# A nanobody at the surface of YgiN

Our target is the quinol monooxygenase YgiN from Acinetobacter. The site we are looking at combines a helical surface with a neighbouring beta strand.

Here is the target: MSLVNILATIKFPEHKKDQAKQKLTDILQPSRDEAGNISYVLFEYKTQPNCFVFQEVWESEHAFEIHQKTAHFLSLLDYLKAHAESVDIQQLHSIDTE

And here is the starting nanobody: EVQLQESGGGLVQAGGSLRLSCAASGSTVIIYRGGWYRQAPGKQREVVAVIQGSDSTNYVDSVKGRFTISRDNAKNTVYLQMNSLKPEDTAVYYCNVKYLGPGWKDEWGKGTLVTVSS

Predicted starting complex, target first:
């Protein structure tokens, strides 16, 4: 019963940043509406606004697997393959010493 | 670096079954495409089965109804269930996994031999 923490860092060519921002923003509400989503937050770099970060928390691995099969996720994945300069997704362990 | 390890190959009589597994060791996050390919001696490597991120599957006609590809992202494993095996299925079977983690990755296994005797 362990939460799934995801950090995704995405960079686009500068000329694509506005369309990319819209496309990335479009996934937020559908992802938050998924039963297993605890949080789903998008950031852009303050000094490099063609670079974006998702911070995600899912209640289980199963919840994250369901997310990966949704239409909104698959659409975004296709967009990233065609247009992103780089994508780095990491699953993180929470550091909690209690 | 992620490494792929196939297992489950071997010698089987025609009509028999084998289950191939392809496990990724190391860090993967999203397997968005898995595939099994095969190469018989003197032939080009051919696609056998593909599973997409949507779990949509495609098969070469010669294995439809006999082979089933599946995956388990929690275990970073792609499977090929092979039923009703025929001598013409004899080949080295290779796993291919496309995944996203620290970048876009396309990895191949080293192959596992399947021999089907009549």
């Amino acid at each position: 019963m362990s939460l799934v923490n995801i950090l995704a860092t995405i960079k686009f060519p500068e000329h694509k940043k506005d369309q990319a921002k819209q496309k990335l923003t479009d996934i937020l509400q559908p992802s938050r509406d998924e039963a297993g989503n605890i949080s789903y937050v998008l950031f852009e770099y303050k000094t490099q606004p063609n670079c974006f970060v998702f911070q995600e928390v899912w209640e289980s691995e199963h919840a994250f697997e369901i997310h990966q099969k949704t239409a909104h996720f698959l659409s975004l994945l296709d967009y990233l393959k065609a247009h992103a300069e780089s994508v780095d997704i990491q699953q993180l362990h929470s550091i909690d010493t209690e | 670096e992620v490494q792929l390890q196939e297992s489950g190959g071997g010698l089987v009589q025609a009509g028999g079954s084998l289950r191939l597994s392809c496990a990724a060791s190391g860090s993967t996050v999203i397997i968005y495409r898995g595939g099994w390919y095969r190469q018989a001696p003197g032939k080009q490597r051919e696609v056998v089965a593909v599973i997409q991120g949507s779990d949509s599957t495609n098969y070469v006609d010669s294995v439809k109804g006999r082979f089933t590809i599946s995956r388990d992202n929690a275990k970073n494993t792609v499977y090929l269930q092979m039923n009703s095996l025929k001598p013409e299925d004899t080949a080295v079977y290779y796993c291919n996994v496309k995944y996203l983690g620290p970048g876009w990755k396309d990895e191949w296994g080293k192959g596992t031999l399947v021999t089907v005797s009549s």

All structures and effects on binding are computed by a model, not measured. Numbering runs sequentially along each chain and follows no antibody scheme.

The nanobody begins with all three binding loops engaged. CDR1 lies mainly against the helices, CDR2 offers a salt bridge, and CDR3 runs along the strand. This design is our first reference. Each round tests substitutions on the reference, and only a predicted improvement replaces it.

## The loops across helices and strand

We begin in CDR1 with Ile30Thr, and predicted affinity falls sharply. The isoleucine rests against the target's Phe64, Gln68 and Phe73, whereas the threonine variant cannot be placed reliably. A smaller, more polar side chain probably makes a poor partner for those aromatic rings.

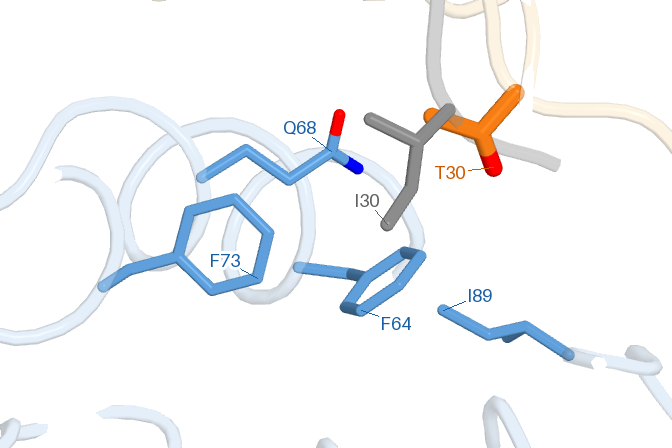
Ile30Thr is overlaid on the reference pose near target Phe64, Gln68, Phe73 and Ile89, with the old side chain gray, the new one orange and the target's residues blue. Dashes in these pictures mark polar contacts in a single prediction; the text goes by what most predictions agree on, which may be fewer bonds.

Round two, Leu100Val in CDR3, leaves predicted binding about the same. Both side chains meet the target's Val87 and Ile89, so this greasy patch seems to accept a shorter partner. We keep leucine.

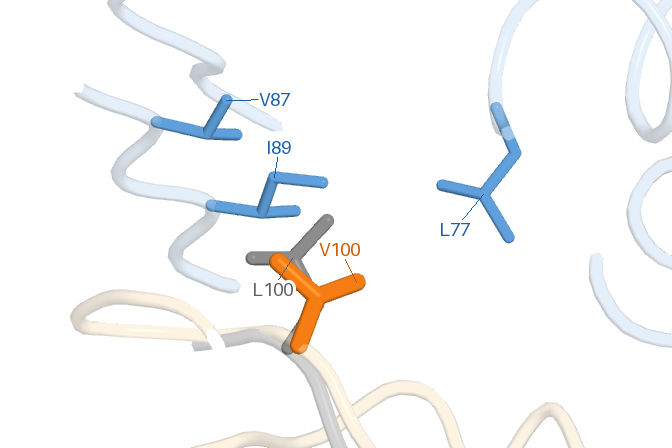
Leu100Val is shown beside target Leu77, Val87 and Ile89.

Over in CDR2, Gly53Gln is predicted to impair binding severely. The glycine only grazes the target's Gln68, Lys69 and Leu74, and with glutamine no convincing complex emerges. A long polar side chain may struggle to fit here while satisfying its hydrogen bonds.

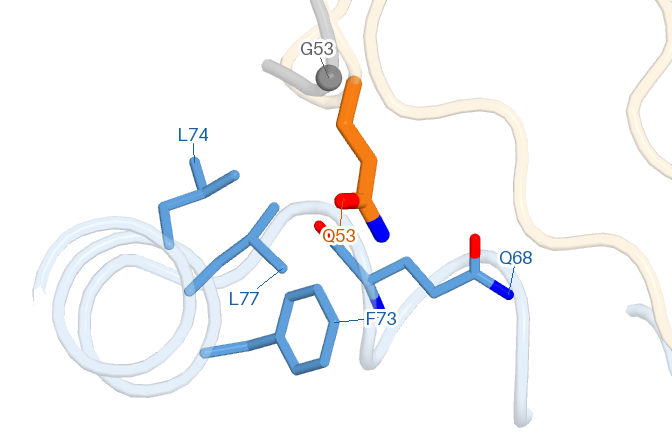
Gly53Gln is laid onto the reference pose among target Gln68, Phe73, Leu74 and Leu77.

With Tyr32Glu in CDR1, predicted binding is much weaker. Tyrosine leans on the target's Leu77 and Lys81. You might expect glutamate to pair with that lysine, but the variant finds no dependable pose, which suggests that the ring's packing surface is worth more than an opposite charge.

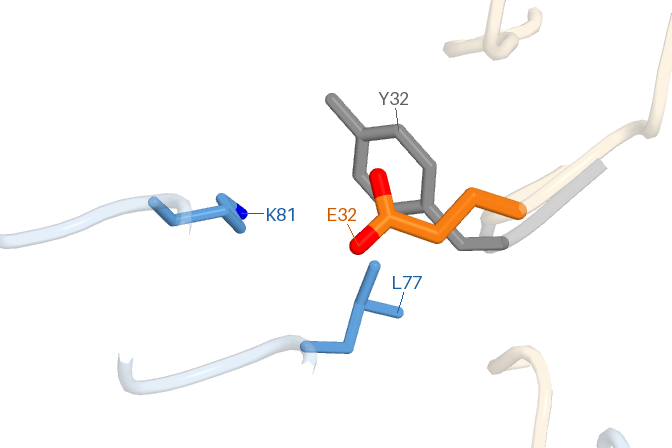
Tyr32Glu is superimposed on the reference pose beside target Leu77 and Lys81.

Round five brings Gly103Ser in CDR3, and predicted affinity drops steeply. The glycine makes a backbone-to-backbone hydrogen bond with the target's Val87; with serine, the whole placement becomes uncertain. Glycine allows close approaches and unusual backbone angles, and this bond may depend on either.

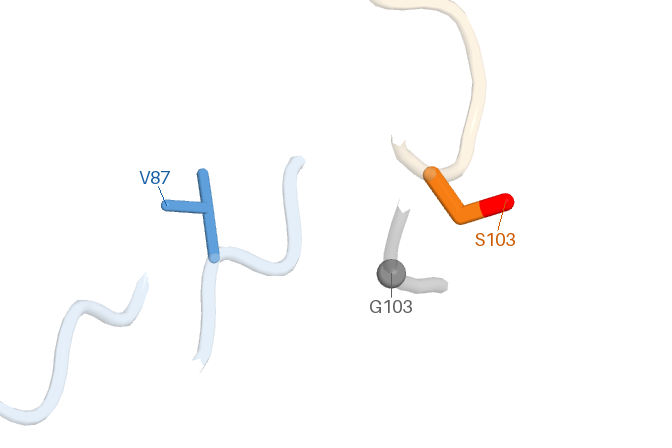
Gly103Ser appears next to target Val87.

Back in CDR1, Val29Leu makes little difference to predicted binding. Valine touches the target's Phe64, Ile89 and Gln90, while leucine holds no lasting contact. The contacts do not explain why that loss is tolerated, and valine stays.

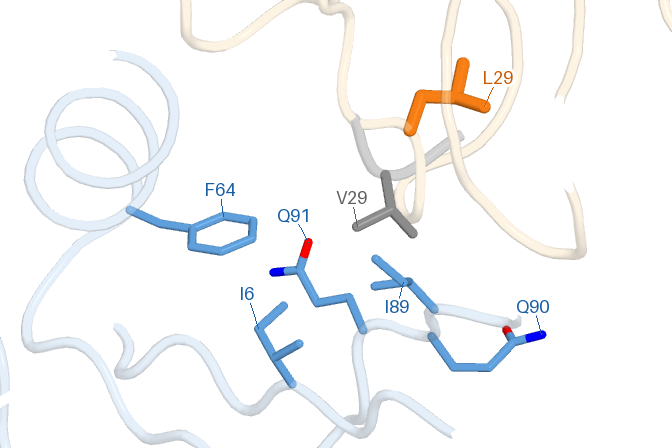
Val29Leu is shown with target Ile6, Phe64, Ile89, Gln90 and Gln91.

Next, the pair Val29Trp/Trp104Glu is predicted to impair binding. In the reference, the nanobody's Trp104 spans the target's Leu77, Leu80, Lys81 and Val87, and the variant has no trustworthy pose. Charge on that largely nonpolar patch could be responsible, as could extra bulk at nanobody position 29; we cannot separate them.

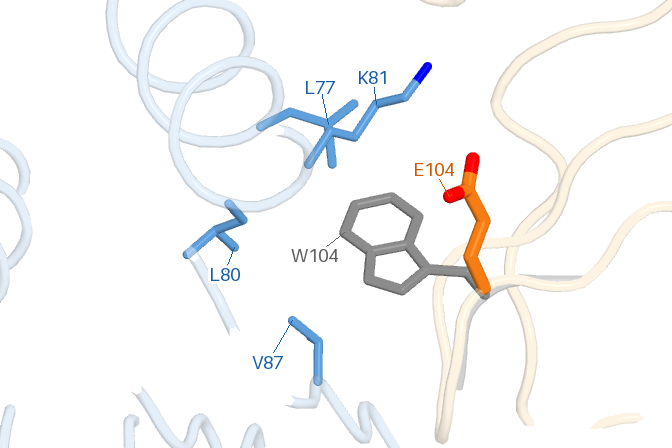
Trp104Glu is overlaid on the reference pose against target Leu77, Leu80, Lys81 and Val87.

## CDR3 and the strand edge

In round eight, Gly103Lys makes predicted binding far weaker. As with serine, a pose with a backbone bond to the target's Val87 gives way to no clear arrangement. When both a small neutral residue and a long charged one do this, the loss of glycine itself is the likely cause.

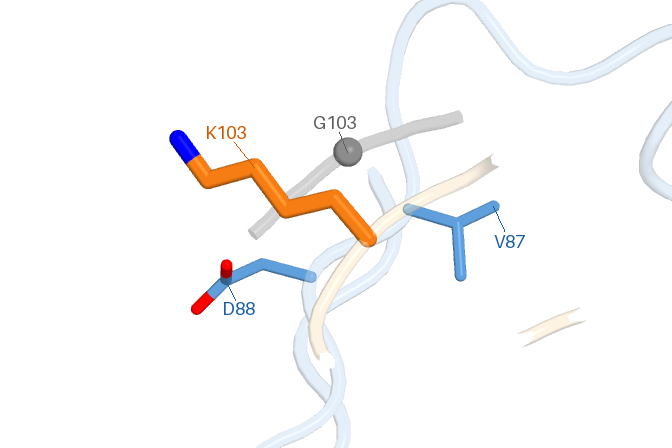
Gly103Lys is drawn beside target Val87 and Asp88.

Now take Leu100Ile/Pro102Ser: predicted affinity rises. Isoleucine keeps the contacts with the target's Val87 and Ile89 and also reaches Leu77. Where proline merely brushes the strand, serine hydrogen-bonds to the target's Asp88 and Gln90. Either change could contribute, and both go forward in the new reference.

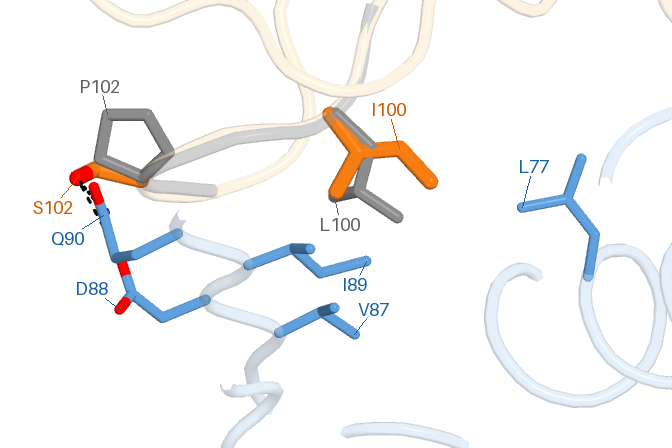
Leu100Ile/Pro102Ser is shown with target Leu77, Val87, Asp88, Ile89 and Gln90.

From there, Ser54Trp/Ser102Asp weakens predicted binding. The nanobody adopts a different pose, and its residue 54, previously just skimming the target's Leu74, now lies against target Thr9, Lys11, Tyr45 and Cys51. The new aspartate loses serine's hydrogen bonds to the strand. Repulsion from the target's Asp88 is plausible, but the bulky tryptophan may matter too.

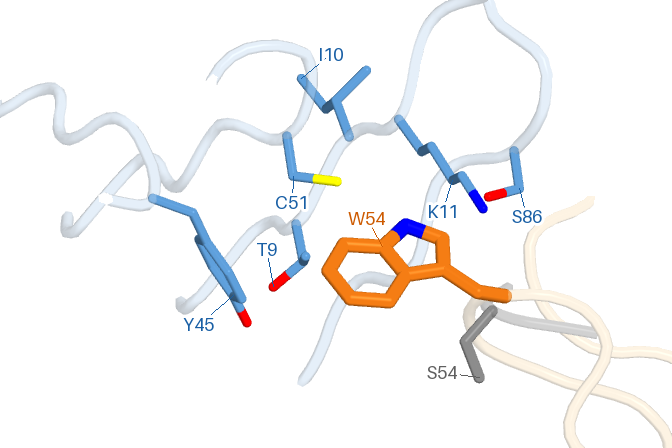
Ser54Trp appears near target Thr9, Lys11, Tyr45 and Cys51, with the earlier nanobody laid onto the new pose.

## CDR1, CDR2 and the helical face

Round eleven, Gly53Ile, is predicted to improve binding and gives us a new reference. Isoleucine settles against the target's Gln68, which glycine hardly reaches. Recalling glutamine at this position, we can infer that the space suits a compact hydrophobic group.

The surroundings adjust too. The nanobody's Tyr32 eases off target Leu77, and its Asp55 stops packing against target Lys69, though their salt bridge remains. One like-charge pairing disappears, nanobody Asp72 with target Glu65, and another appears, nanobody Arg71 with target Lys69.

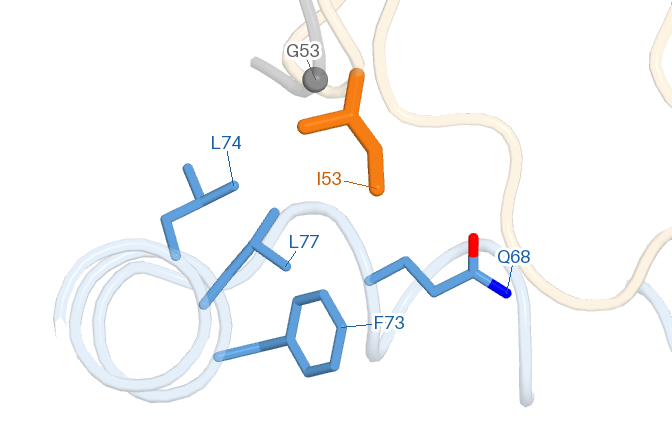
Gly53Ile is shown among target Gln68, Phe73, Leu74 and Leu77.

With Ile30Phe/Tyr32Arg, predicted affinity falls a long way. In the reference, the isoleucine nestles among the target's Phe64, Gln68, Phe73 and Ile89, and the tyrosine meets its Lys81. The variant has no reliable placement. Phenylalanine may crowd its neighbours, arginine may repel the lysine, or both.

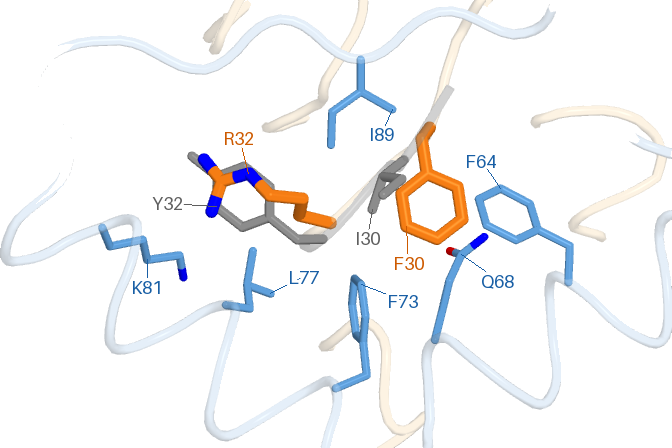
Ile30Phe/Tyr32Arg is overlaid on the reference pose near target Phe64, Gln68, Phe73, Leu77, Lys81 and Ile89.

Then comes Thr28Pro in CDR1, and predicted binding is stronger. Neither residue keeps a contact with the target, but the nanobody's Ile53 now also reaches target Leu77. The effect looks indirect: proline restricts the backbone and may steady the loop in a useful shape. It joins the reference.

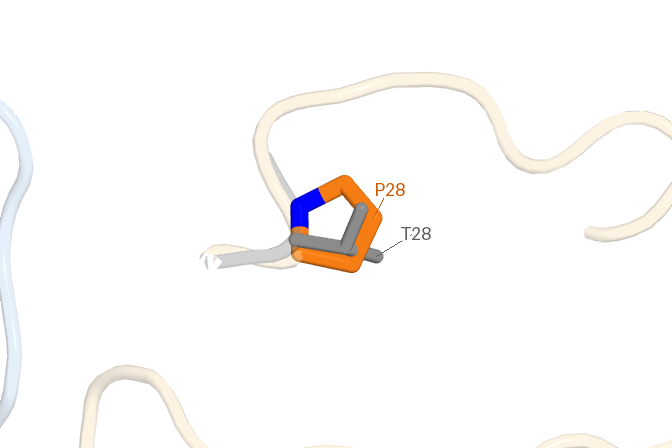
Thr28Pro is shown with no target residue near enough to draw.

In CDR2, Ser54Thr/Asp55Gly lowers predicted affinity. Threonine makes fuller contact with the target's Leu74 than serine does, but glycine gives up the salt bridge to its Lys69. The lost charge pair, perhaps along with a looser loop, seems to outweigh the added packing.

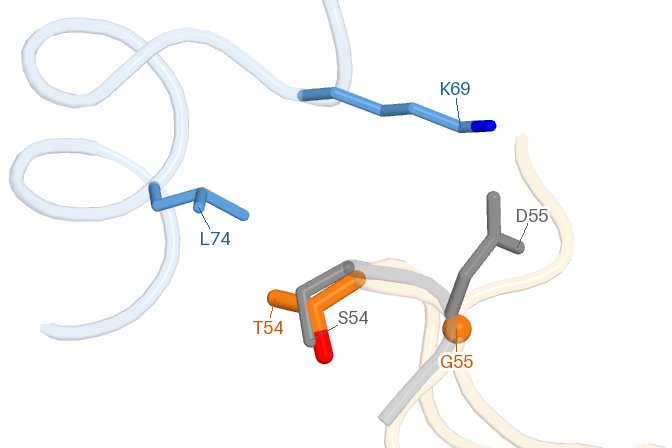
Ser54Thr/Asp55Gly is drawn beside target Lys69 and Leu74.

After Ile31Phe in CDR1, predicted affinity is essentially unchanged. Isoleucine has no persistent partner on the target, and phenylalanine only brushes its Gln68. This position appears peripheral, and the reference stands.

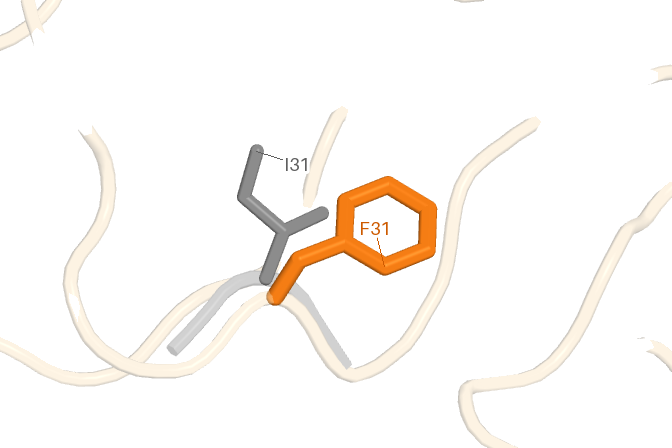
Ile31Phe is shown without target residues, as none is close enough to draw.

Round sixteen, Val29Glu, is predicted to impair binding greatly. Valine sits against the target's Phe64, Ile89, Gln90 and Gln91. Glutamate turns up in a different pose, touching target Leu77 and making a backbone hydrogen bond to target Lys81. Since leucine is tolerated here, the trouble is probably charge in a partly nonpolar setting.

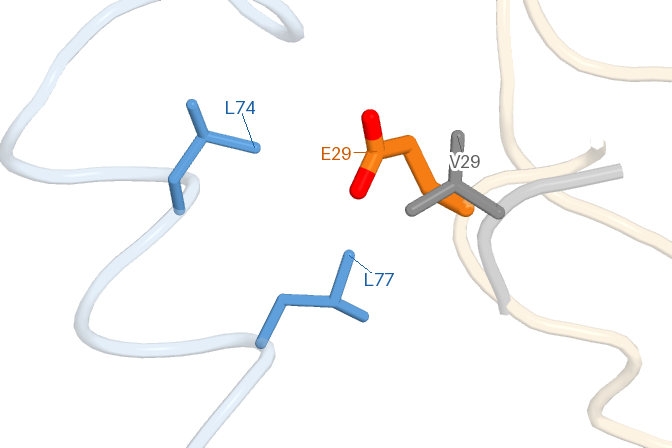
Val29Glu appears near target Leu74 and Leu77, with the earlier nanobody superimposed on the new pose.

## The CDR3 backbone and its neighbours

With Gly101Phe, predicted binding is weaker. The backbone hydrogen bond to the target's Ile89 survives, and the ring gains contact with its Gln90. Next door, however, the nanobody's Ser102 loses its hydrogen bonds to target Asp88 and Gln90. The new contact apparently costs more than it brings.

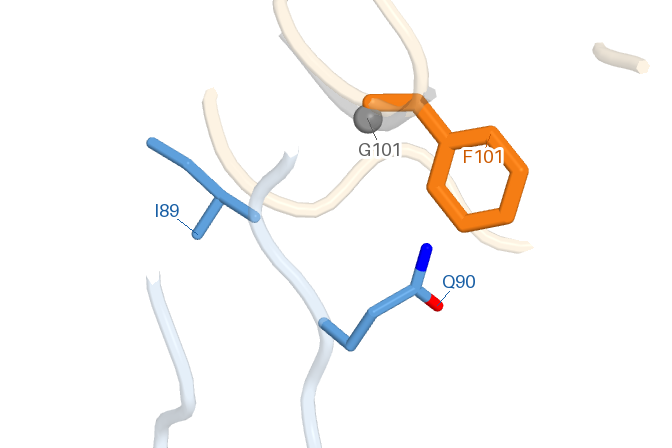
Gly101Phe is shown beside target Ile89 and Gln90.

For Ile53Phe/Trp104Tyr, predicted affinity falls heavily. The isoleucine normally meets the target's Gln68 and Leu77, and the tryptophan covers the patch around its Leu80, but this variant cannot be positioned with confidence. Phenylalanine may be too large and tyrosine too small, though neither is tested alone.

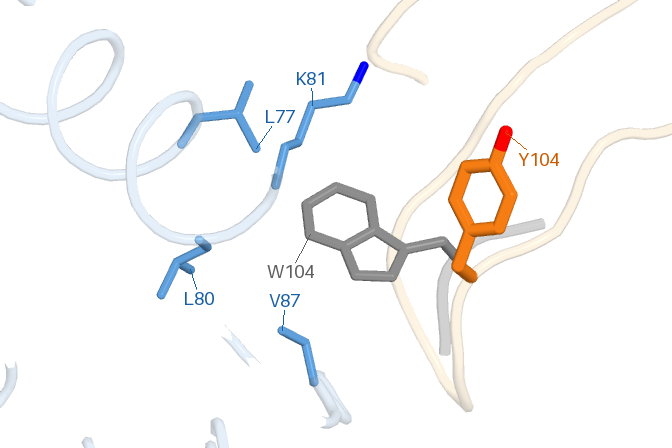
Trp104Tyr is laid onto the reference pose against target Leu77, Leu80, Lys81 and Val87.

Round nineteen combines Tyr32Ala/Gly103Leu, and predicted binding is far weaker. The pose changes: leucine lies against the target's Phe64 and Glu65, and glycine's backbone bond to target Val87 is gone. Alanine grazes that valine, replacing tyrosine's light touch on target Leu77 and Lys81. This fits a need for glycine, although removing the ring may contribute.

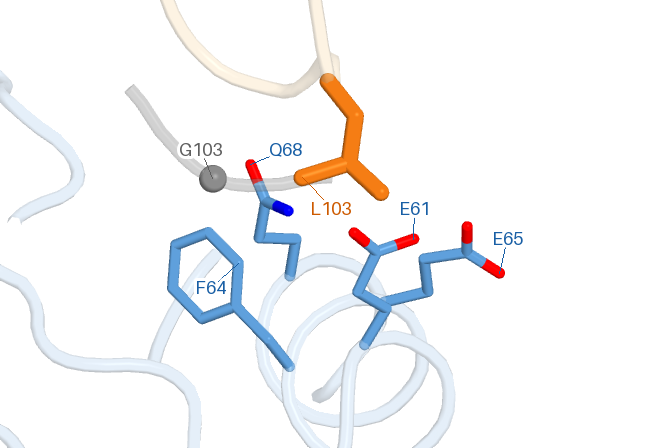
Gly103Leu appears near target Glu61, Phe64, Glu65 and Gln68, with the earlier nanobody laid onto the new pose.

## The whole interface

The best design is the reference from round thirteen, carrying Thr28Pro/Gly53Ile/Leu100Ile/Pro102Ser. Its predicted binding is much stronger than at the start, and confidence in its modelled interface is moderate.

Here is its sequence: EVQLQESGGGLVQAGGSLRLSCAASGSPVIIYRGGWYRQAPGKQREVVAVIQISDSTNYVDSVKGRFTISRDNAKNTVYLQMNSLKPEDTAVYYCNVKYIGSGWKDEWGKGTLVTVSS

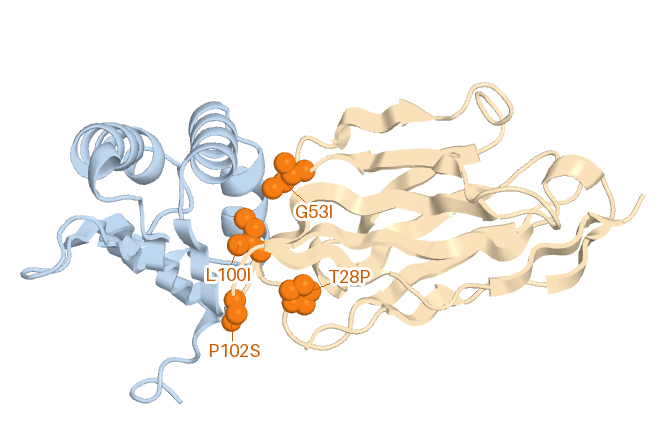
The final complex shows the target in pale blue and the nanobody in pale orange, with side chains that differ from the start as orange spheres.

So what does YgiN want from a binder? Along the strand, the predictions favor backbone pairing from nanobody Gly101 and Gly103 to target Ile89 and Val87. They also favor an aliphatic residue at nanobody position 100 together with serine at 102, which hydrogen-bonds to target Asp88 and Gln90. The broad ring of nanobody Trp104 links the strand to the helical surface.

Toward the helices, the predictions favor aliphatic side chains at nanobody positions 29, 30 and 53, with proline at 28 and tyrosine retained at 32. Polar contacts complete the interface: nanobody Asp55 pairs with target Lys69, and framework Asn73, which is never varied, hydrogen-bonds to target Glu65.

On the nanobody, the predictions argue against negative charge at 29 or 32, polar replacements at 30 or 53, bulk at 101, and every side chain tried at 103. They also caution against replacing Asp55 or Trp104, or putting an acid at 102, though that evidence comes only from paired substitutions.